What a Recombinase Helix Surface Asks of a Small Binder

The target is a recombinase from Eubacteriales, and the sequence shown may be just one domain of it. The binder is a 63-residue minibinder.

Target sequence: MSESIKAWAYSRIDAPEDSHGSLKHQDQQLCEYAEKMGFEVVGHSQDLAAAYSLDRPGLKALTDAVMEGKINSLLVMDSFRISLDLKKTAAYGAFLQSFGVRTYSPDQGMLAELSTLEETMKTGNNIQQTSE

Starting binder sequence: DGRLAIVVTIRRNDDPNKPGKLTRYRFVLDRKTGELTRELLGSEDVPNVDSDSFEFVPEYERV

Predicted structure:
Amino acid sequence: MSESIKAWAYSRIDAPEDSHGSLKHQDQQLCEYAEKMGFEVVGHSQDLAAAYSLDRPGLKALTDAVMEGKINSLLVMDSFRISLDLKKTAAYGAFLQSFGVRTYSPDQGMLAELSTLEETMKTGNNIQQTSE
Amino acid sequence: DGRLAIVVTIRRNDDPNKPGKLTRYRFVLDRKTGELTRELLGSEDVPNVDSDSFEFVPEYERV
Repeated sequence: MSESIKAWAYSRIDAPEDSHGSLKHQDQQLCEYAEKMGFEVVGHSQDLAAAYSLDRPGLKALTDAVMEGKINSLLVMDSFRISLDLKKTAAYGAFLQSFGVRTYSPDQGMLAELSTLEETMKTGNNIQQTSE
Repeated sequence: DGRLAIVVTIRRNDDPNKPGKLTRYRFVLDRKTGELTRELLGSEDVPNVDSDSFEFVPEYERV
């Protein structure tokens, strides 16, 4: 049986002086990708925020949609839209994967959540013994 | 052995007239099978001290 792909389009920039072009441009590219792939875009959110913290209103909206079971796909321009902190990106990726949400980018297609965790392990042993 | 675990605490406040929600998950990647599992550790109402706030706090742990 076919299953529809219900996607969320998330955009982020870190500088207010670029907001008119960059956020709208990202969202437009994500929607064009969704149309090409046959995905249904059911929500959008954006953040004008530094890449470091995950405490952002646009990311909250995405997180709500994931936890409420509304989507099975996330569209971003790249994984750095989530965070430049590799550990935070990997944790968010695990969260997405655990809810059956696959991540896509226009330039790379499907981004594998396991490769995000594996890349964290390749660059260092940061996943193990990070507490205490 | 061969497992990686992350505990994530998620706090969401979006209605100033309602309690906030605090949800904690434990995600475990089994490196032998590539499977990722999710265990709900708890979900509870918390005081709404800041409206429209959001936290996503990962803590990596050894399993």

The binding effects and structures described here are all inferred by computation; none has been observed in an experiment.

The site on the target is mostly helical. One helix contributes L59, K60, T63, D64 and M67, a second runs through K87, K88, A91, Y92, A94, F95, S98 and F99, and a third offers L117, E118 and M121. A loop holding L54, D55 and R56 borders the first. The surface is greasy in the middle, with charges around it.

The binder lays a four-stranded sheet across these helices. On strand 1, L4 touches M121, I6 touches A91, I10 sits against M67 and F95, and R12 forms a salt bridge with D64. On strand 2, T23 and Y25 meet M67, F27 covers A94, F95 and S98, and L29 reaches L117. On strand 3, L36 rests on A94, Q97 and S98, while the side chain of R38 hydrogen-bonds to the backbone of S98. On strand 4, F54 and F56 fill the area around L54, L59, T63, A91 and F95, followed by P58 and Y60 near K87 and K88. D14, in a loop, pairs with K60. Each mutant below is compared with the reference, meaning the best design so far.

The first mutant carries F56R/E61Y. It scores far below the reference, which stays in place. In the reference, the binder's F56 packs against L54, A91, Y92 and F95, whereas E61 has no steady contact. The model finds no dependable placement for either new side chain. A likely reason is that a charged arginine is a poor replacement for an aromatic ring in a greasy pocket, though the two substitutions were tested together.

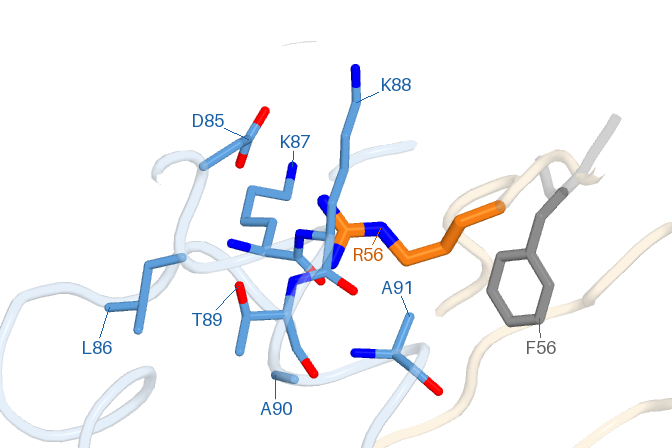
The F56R substitution laid onto the earlier design's pose, with the old side chain in gray, the new one in orange and target residues including K87, K88, A90 and A91 in blue. In every panel, a dashed line is a polar contact in that particular model; only those that persist from model to model count as bonds in the text.

Next comes L29F/F56W. Predicted affinity decreases sharply, and the reference is kept. F29 still packs on L117, as L29 did, but W56 holds on to A91 alone, losing L54, Y92 and F95. Tryptophan is aromatic too, so aromaticity by itself does not seem to be enough at position 56; its larger size may fit poorly. The pairing leaves the share of each substitution open.

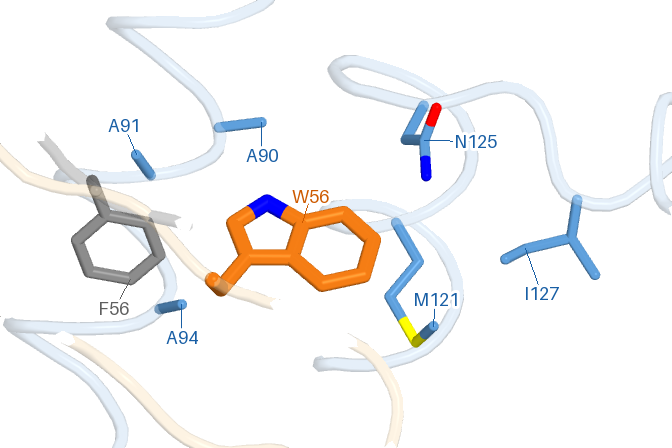
The F56W substitution, with the old binder laid onto the new pose and target residues A90, A91, A94 and M121 among those drawn.

The L29K/L36D mutant puts two charges on neighboring strands. It is expected to be a much weaker binder, so nothing is carried forward. L29 had packed on L117, and L36 on A94, Q97 and S98; neither replacement settles into a confident position. Burying charge against largely nonpolar neighbors probably costs more than it returns, but the result cannot be divided between the two sites.

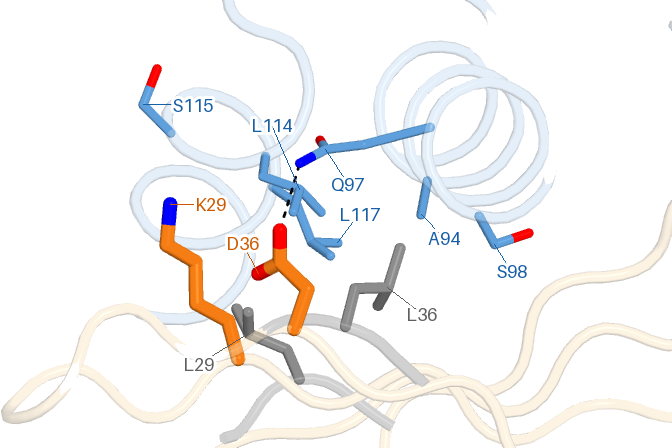
The L36D and L29K substitutions beside target residues A94, Q97, S98, L114, S115 and L117.

I10A/F56L trims two hydrophobic side chains. The mutant ranks far worse, and the reference remains. I10 had covered M67 and F95, and F56 its four-residue patch; the modelled positions of both A10 and L56 are unreliable. Both replacements are still nonpolar, so lost size, and at 56 the lost ring, are the plausible culprits.

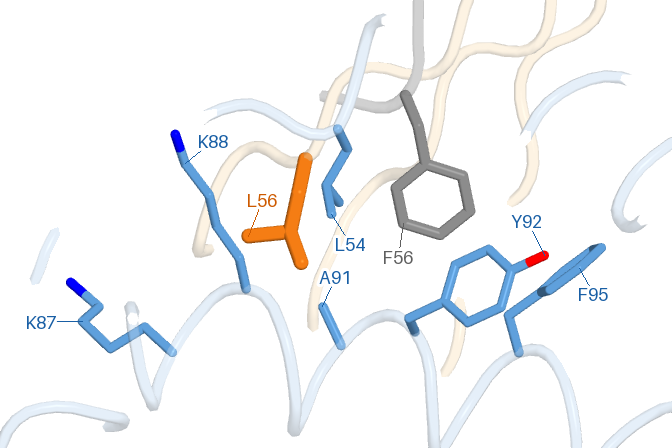
The F56L substitution laid onto the earlier design's pose, near target residues L54, K87, K88, A91, Y92 and F95.

With D14R/F27Y, the mutant underperforms the reference in silico by a wide margin and is dropped. D14 had a salt bridge with K60, despite sitting close to the like-charged D64, and F27 packed on A94, F95 and S98. No trustworthy contacts are predicted for R14 or Y27. Arginine would place a positive charge near K60, and tyrosine would bring a polar hydroxyl to a mostly nonpolar spot; either could contribute.

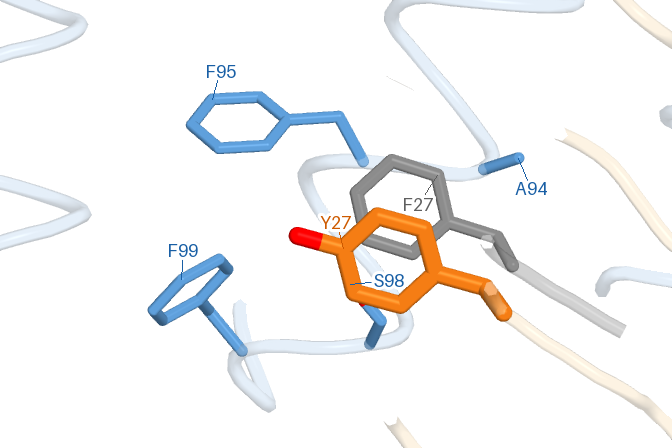
The F27Y substitution with target residues A94, F95, S98 and F99.

I6V/I10L swaps similar aliphatic side chains. This mutant scores level with the reference, which is retained. V6 makes only slight contact with A91, and L10 trades F95 for T63 while keeping M67. Elsewhere T23 lets go of M67. The near-neutral result fits the conserved hydrophobic character, with small gains and losses roughly offsetting one another.

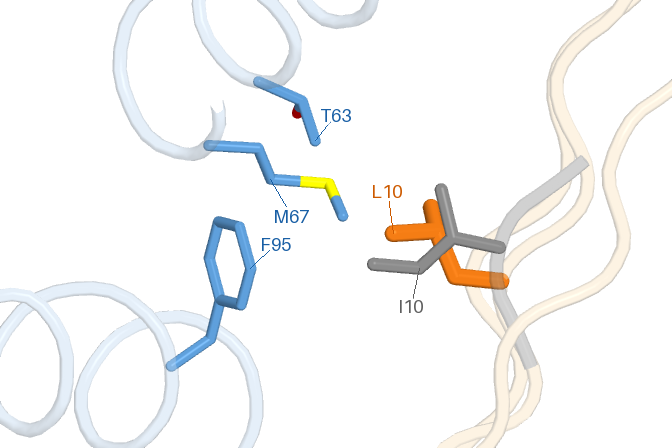
The I10L substitution among target residues T63, M67 and F95.

L4E/R38I reverses the chemistry at two sites, making one charged and the other greasy. Predicted affinity falls steeply, and the reference stands. L4 had packed on M121, while R38 combined its hydrogen bond to the S98 backbone with packing on S98 and F99. Neither new side chain has a clear modelled position. Isoleucine cannot make a side-chain hydrogen bond, and glutamate is a poor match for M121, so both changes are suspects.

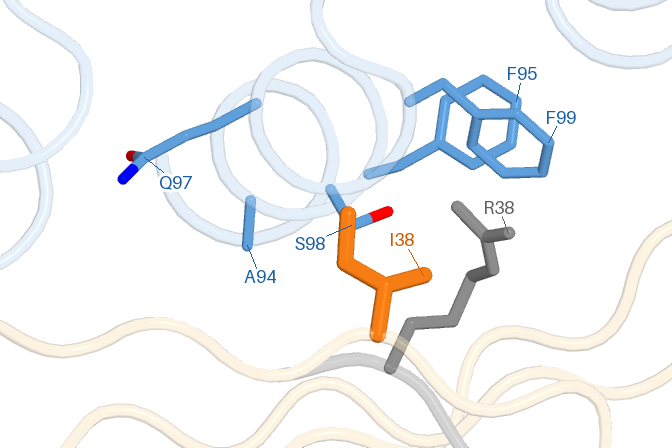
The R38I substitution laid onto the earlier design's pose, with target residues A94, F95, Q97, S98 and F99.

S53P/F54I comes next, at the start of strand 4. It ranks far below the reference and is not adopted. F54 had packed on L54, L59, K60 and T63, while S53 only grazed K60. Neither replacement is placed with confidence. Isoleucine stays hydrophobic but lacks the ring's breadth, which may matter here; proline's restricted backbone could also disturb the strand.

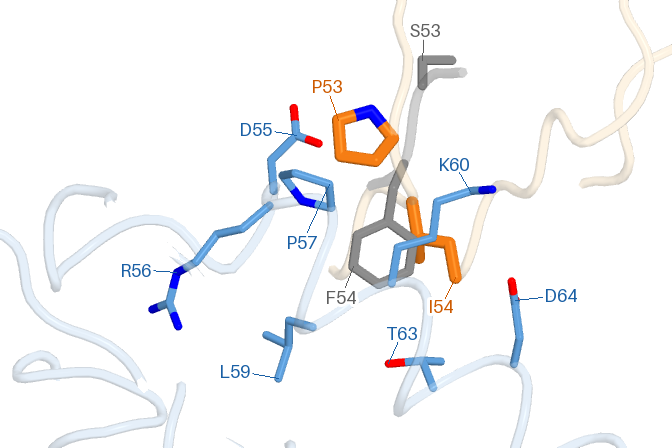
The F54I and S53P substitutions near target residues D55, R56, P57, L59, K60, T63 and D64.

F27L/L29F effectively swaps the two side chains along strand 2. The mutant outperforms the reference in silico and becomes the new reference. L27 keeps A94 and F95 but gives up S98, while F29 extends from L117 to L114 and E118. Y60 also gains contact with A91. The broader reach of phenylalanine at 29 is a reasonable explanation, although the exchange was tested only as a pair.

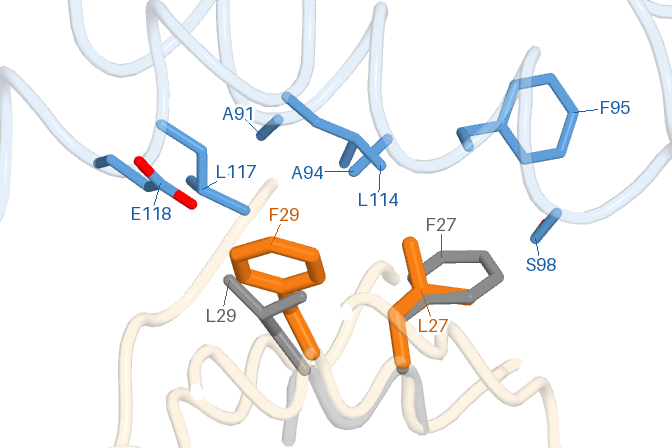
The F27L and L29F substitutions with target residues A91, A94, F95, S98, L114, L117 and E118.

Building on that design, L27Y/P58A is expected to be a far weaker binder, and the reference is unchanged. L27 had packed on A94 and F95, and P58 on K88 and A91; the model is unsure where either new residue goes. Tyrosine's polar hydroxyl may again be unwelcome beside A94 and F95, while alanine offers less surface than proline.

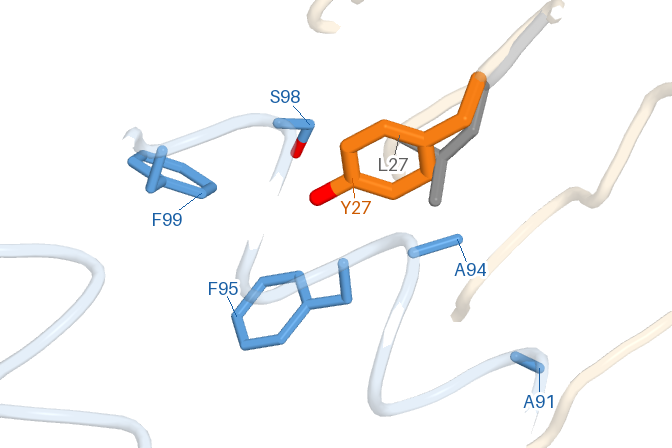
The L27Y substitution laid onto the earlier design's pose, near target residues A91, A94, F95, S98 and F99.

The F29Y/P58F mutant scores below the reference, a plain drop rather than a collapse, and is set aside. Y29 gains a hydrogen bond to E118 and touches M121, but loses L114. F58 adds K87 to the K88 and A91 contacts, while Y60 loses A91. The contacts gained look favorable on paper, so they do not explain the decline.

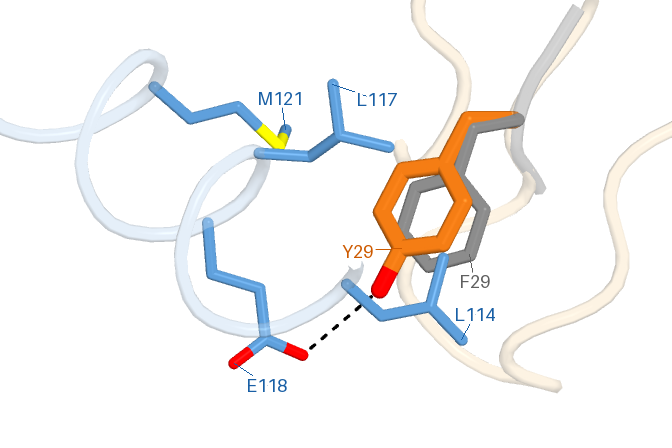
The F29Y substitution with target residues L114, L117, E118 and M121.

L36N/R38K works on strand 3. Predicted affinity decreases, again plainly but not drastically, and the reference holds. L36 had reached A94, Q97, S98 and L114; N36 keeps only Q97. K38 still packs on S98 and F99 but no longer hydrogen-bonds to the S98 backbone. The smaller, polar asparagine probably gives up hydrophobic contact, and the lost hydrogen bond may add to the cost.

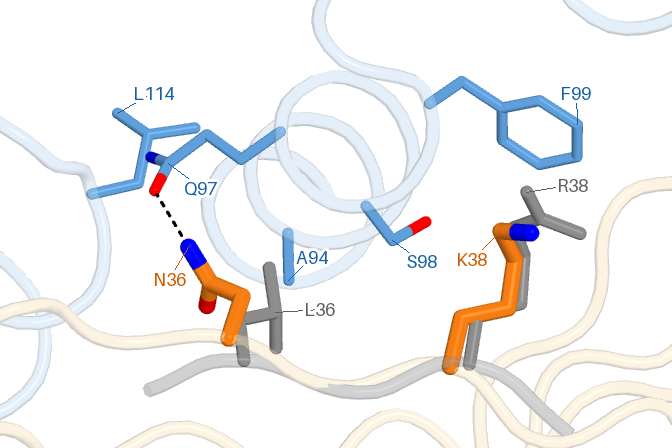
The L36N and R38K substitutions beside target residues A94, Q97, S98, F99 and L114.

F54I/F56L removes both strand 4 rings at once. The mutant ranks far worse and is rejected. I54 now contacts A91, Y92 and F95 instead of the L54, L59, K60 and T63 region, and L56 touches only A90 and A91. I6 loses A91, and R12 loses M67. Two smaller side chains apparently cannot cover the area that the two rings did, and the surrounding contacts rearrange.

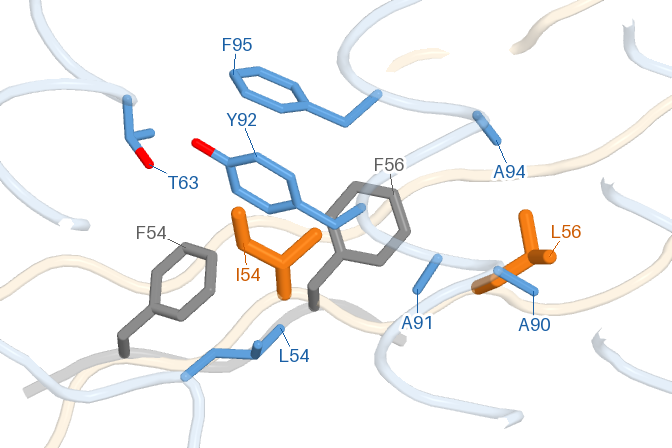
The F54I and F56L substitutions, with the old binder laid onto the new pose and target residues including L54, T63, A91, Y92 and F95.

D1S/D52N removes two negative charges from loops. It ranks better than the reference and takes its place. Neither aspartate had a steady contact; S1 has none either, and N52 just brushes D55. F29 now reaches M121, and S53 packs on K60. Less negative charge near D55 could help, but the small contact changes do not settle the matter, nor do they separate the two substitutions.

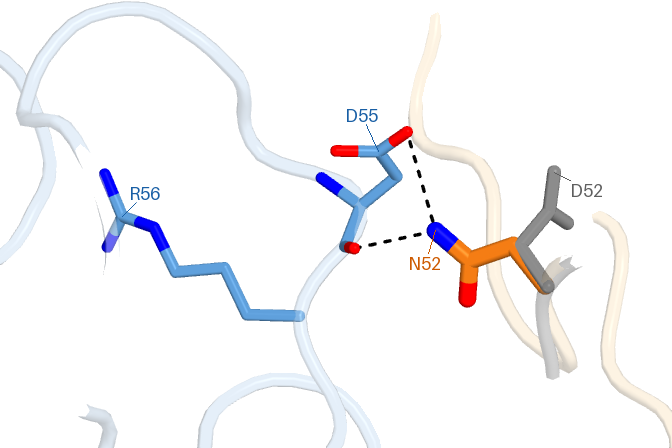
The D52N substitution near target residues D55 and R56.

On this updated design, I6Y/R38Q is predicted to bind much more weakly, so the reference stays. I6 had packed on A91, and R38 had its S98 hydrogen bond plus packing on S98 and F99. Neither Y6 nor Q38 is positioned reliably. Tyrosine is much larger than isoleucine and may crowd the site; glutamine, though polar, is shorter and uncharged.

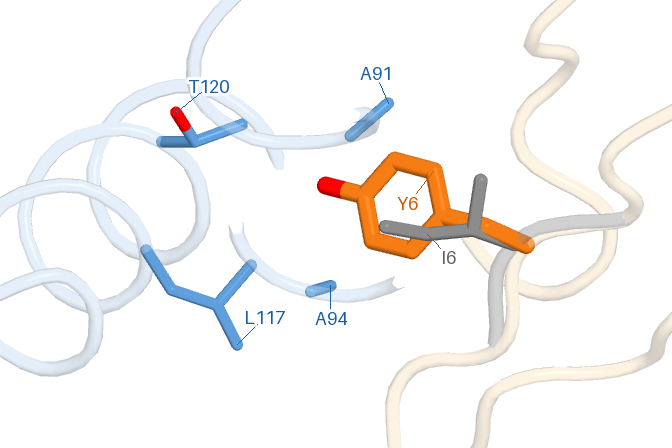
The I6Y substitution laid onto the earlier design's pose, with target residues A91, A94, L117 and T120.

R12S/R38V takes away two arginines. The mutant scores far lower, and the reference is kept. S12 touches K60 but has neither the salt bridge with D64 nor the packing on M67. V38 keeps S98 while losing its hydrogen bond and F99. F54 and F56 each lose a contact as well. Losing the charge pairing with D64 is a likely part of the cost.

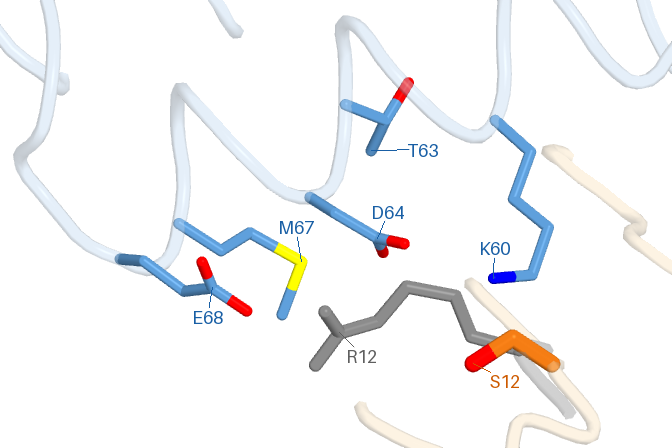
The R12S substitution among target residues K60, T63, D64, M67 and E68.

L27F/N52L restores the original phenylalanine at 27 and adds a greasy residue at 52. It falls far short of the reference in silico and is discarded. F27 regains S98 alongside A94 and F95. The backbone of L52 hydrogen-bonds to D55, and its side chain packs on K60, but S53 loses K60 and F54 loses L59. The added contacts do not account for so large a drop.

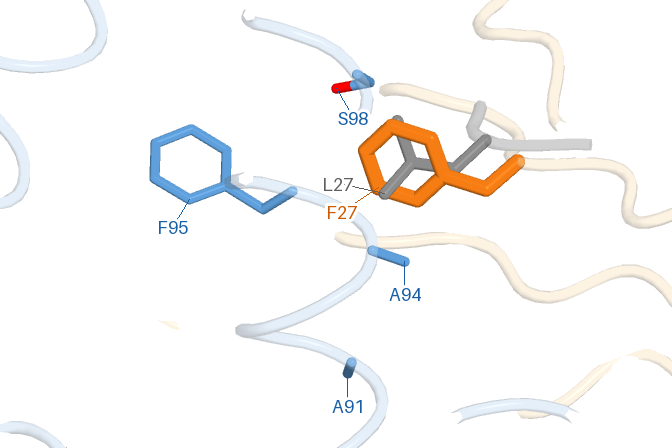
The L27F substitution with target residues A91, A94, F95 and S98.

F56E/R62K places a negative charge on strand 4. Predicted affinity drops severely, leaving the reference as it was. E56 gains a salt bridge with K88 and keeps A91, but loses L54, Y92 and F95. The pose shifts, and F54 gives up D55 and L59. R62 had only grazed Q128, and K62 has no steady contact. The new salt bridge evidently does not compensate, probably because a charged side chain replaces the ring's hydrophobic packing.

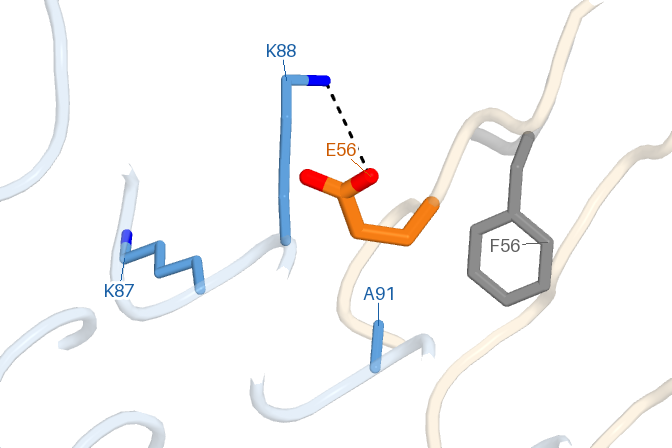
The F56E substitution, with the old binder laid onto the new pose and target residues K87, K88 and A91.

The best design overall is therefore the starting binder with D1S, F27L, L29F and D52N. It ranks far better than the start, and its interface is modelled with confidence.

Final binder sequence: SGRLAIVVTIRRNDDPNKPGKLTRYRLVFDRKTGELTRELLGSEDVPNVDSNSFEFVPEYERV

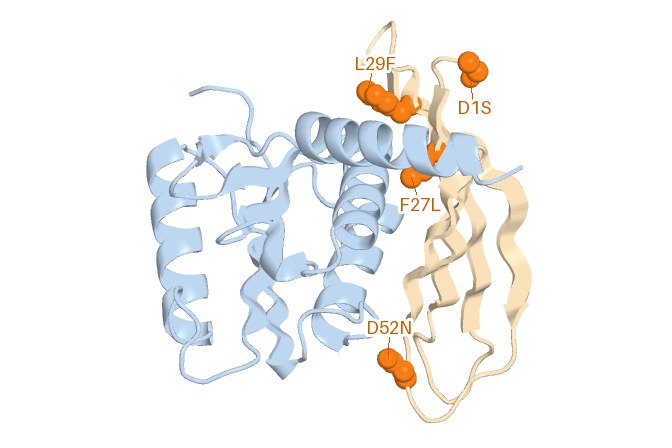
The whole final complex, with the target in pale blue, the binder in pale orange and the side chains that differ from the start as orange spheres.

The predictions favor a binder that keeps a broad hydrophobic face on the helices and places polar groups only where they have partners. Phenylalanine at 54 and 56 looks most important: every mutant that changed either ring ranked far worse, whether the replacement was aliphatic, charged or, at 56, a larger aromatic. At 27 and 29, the favored pair is leucine facing A94 and F95 with phenylalanine facing L117, E118 and M121. Tyrosine at either position coincided with a loss, as did lysine at 29, though always alongside another change.

Aliphatic side chains suit positions 6 and 10, where valine and leucine together were tolerated. Leucine is the safer choice at 4 and 36, since the acidic or polar replacements tried there came with losses. Arginine at 38 is favored for its contact with S98 and F99; lysine, glutamine, isoleucine and valine all appeared in weaker-ranked mutants. Keeping R12 opposite D64 and D14 opposite K60 also seems prudent, as does proline at 58, though each was tested only in combination. Near D55, asparagine at 52 is preferred over the original aspartate, with D1S sharing the credit. The main things to avoid are charge in the greasy center, shrinking the strand 4 rings, and assuming that one new polar contact will repay lost packing.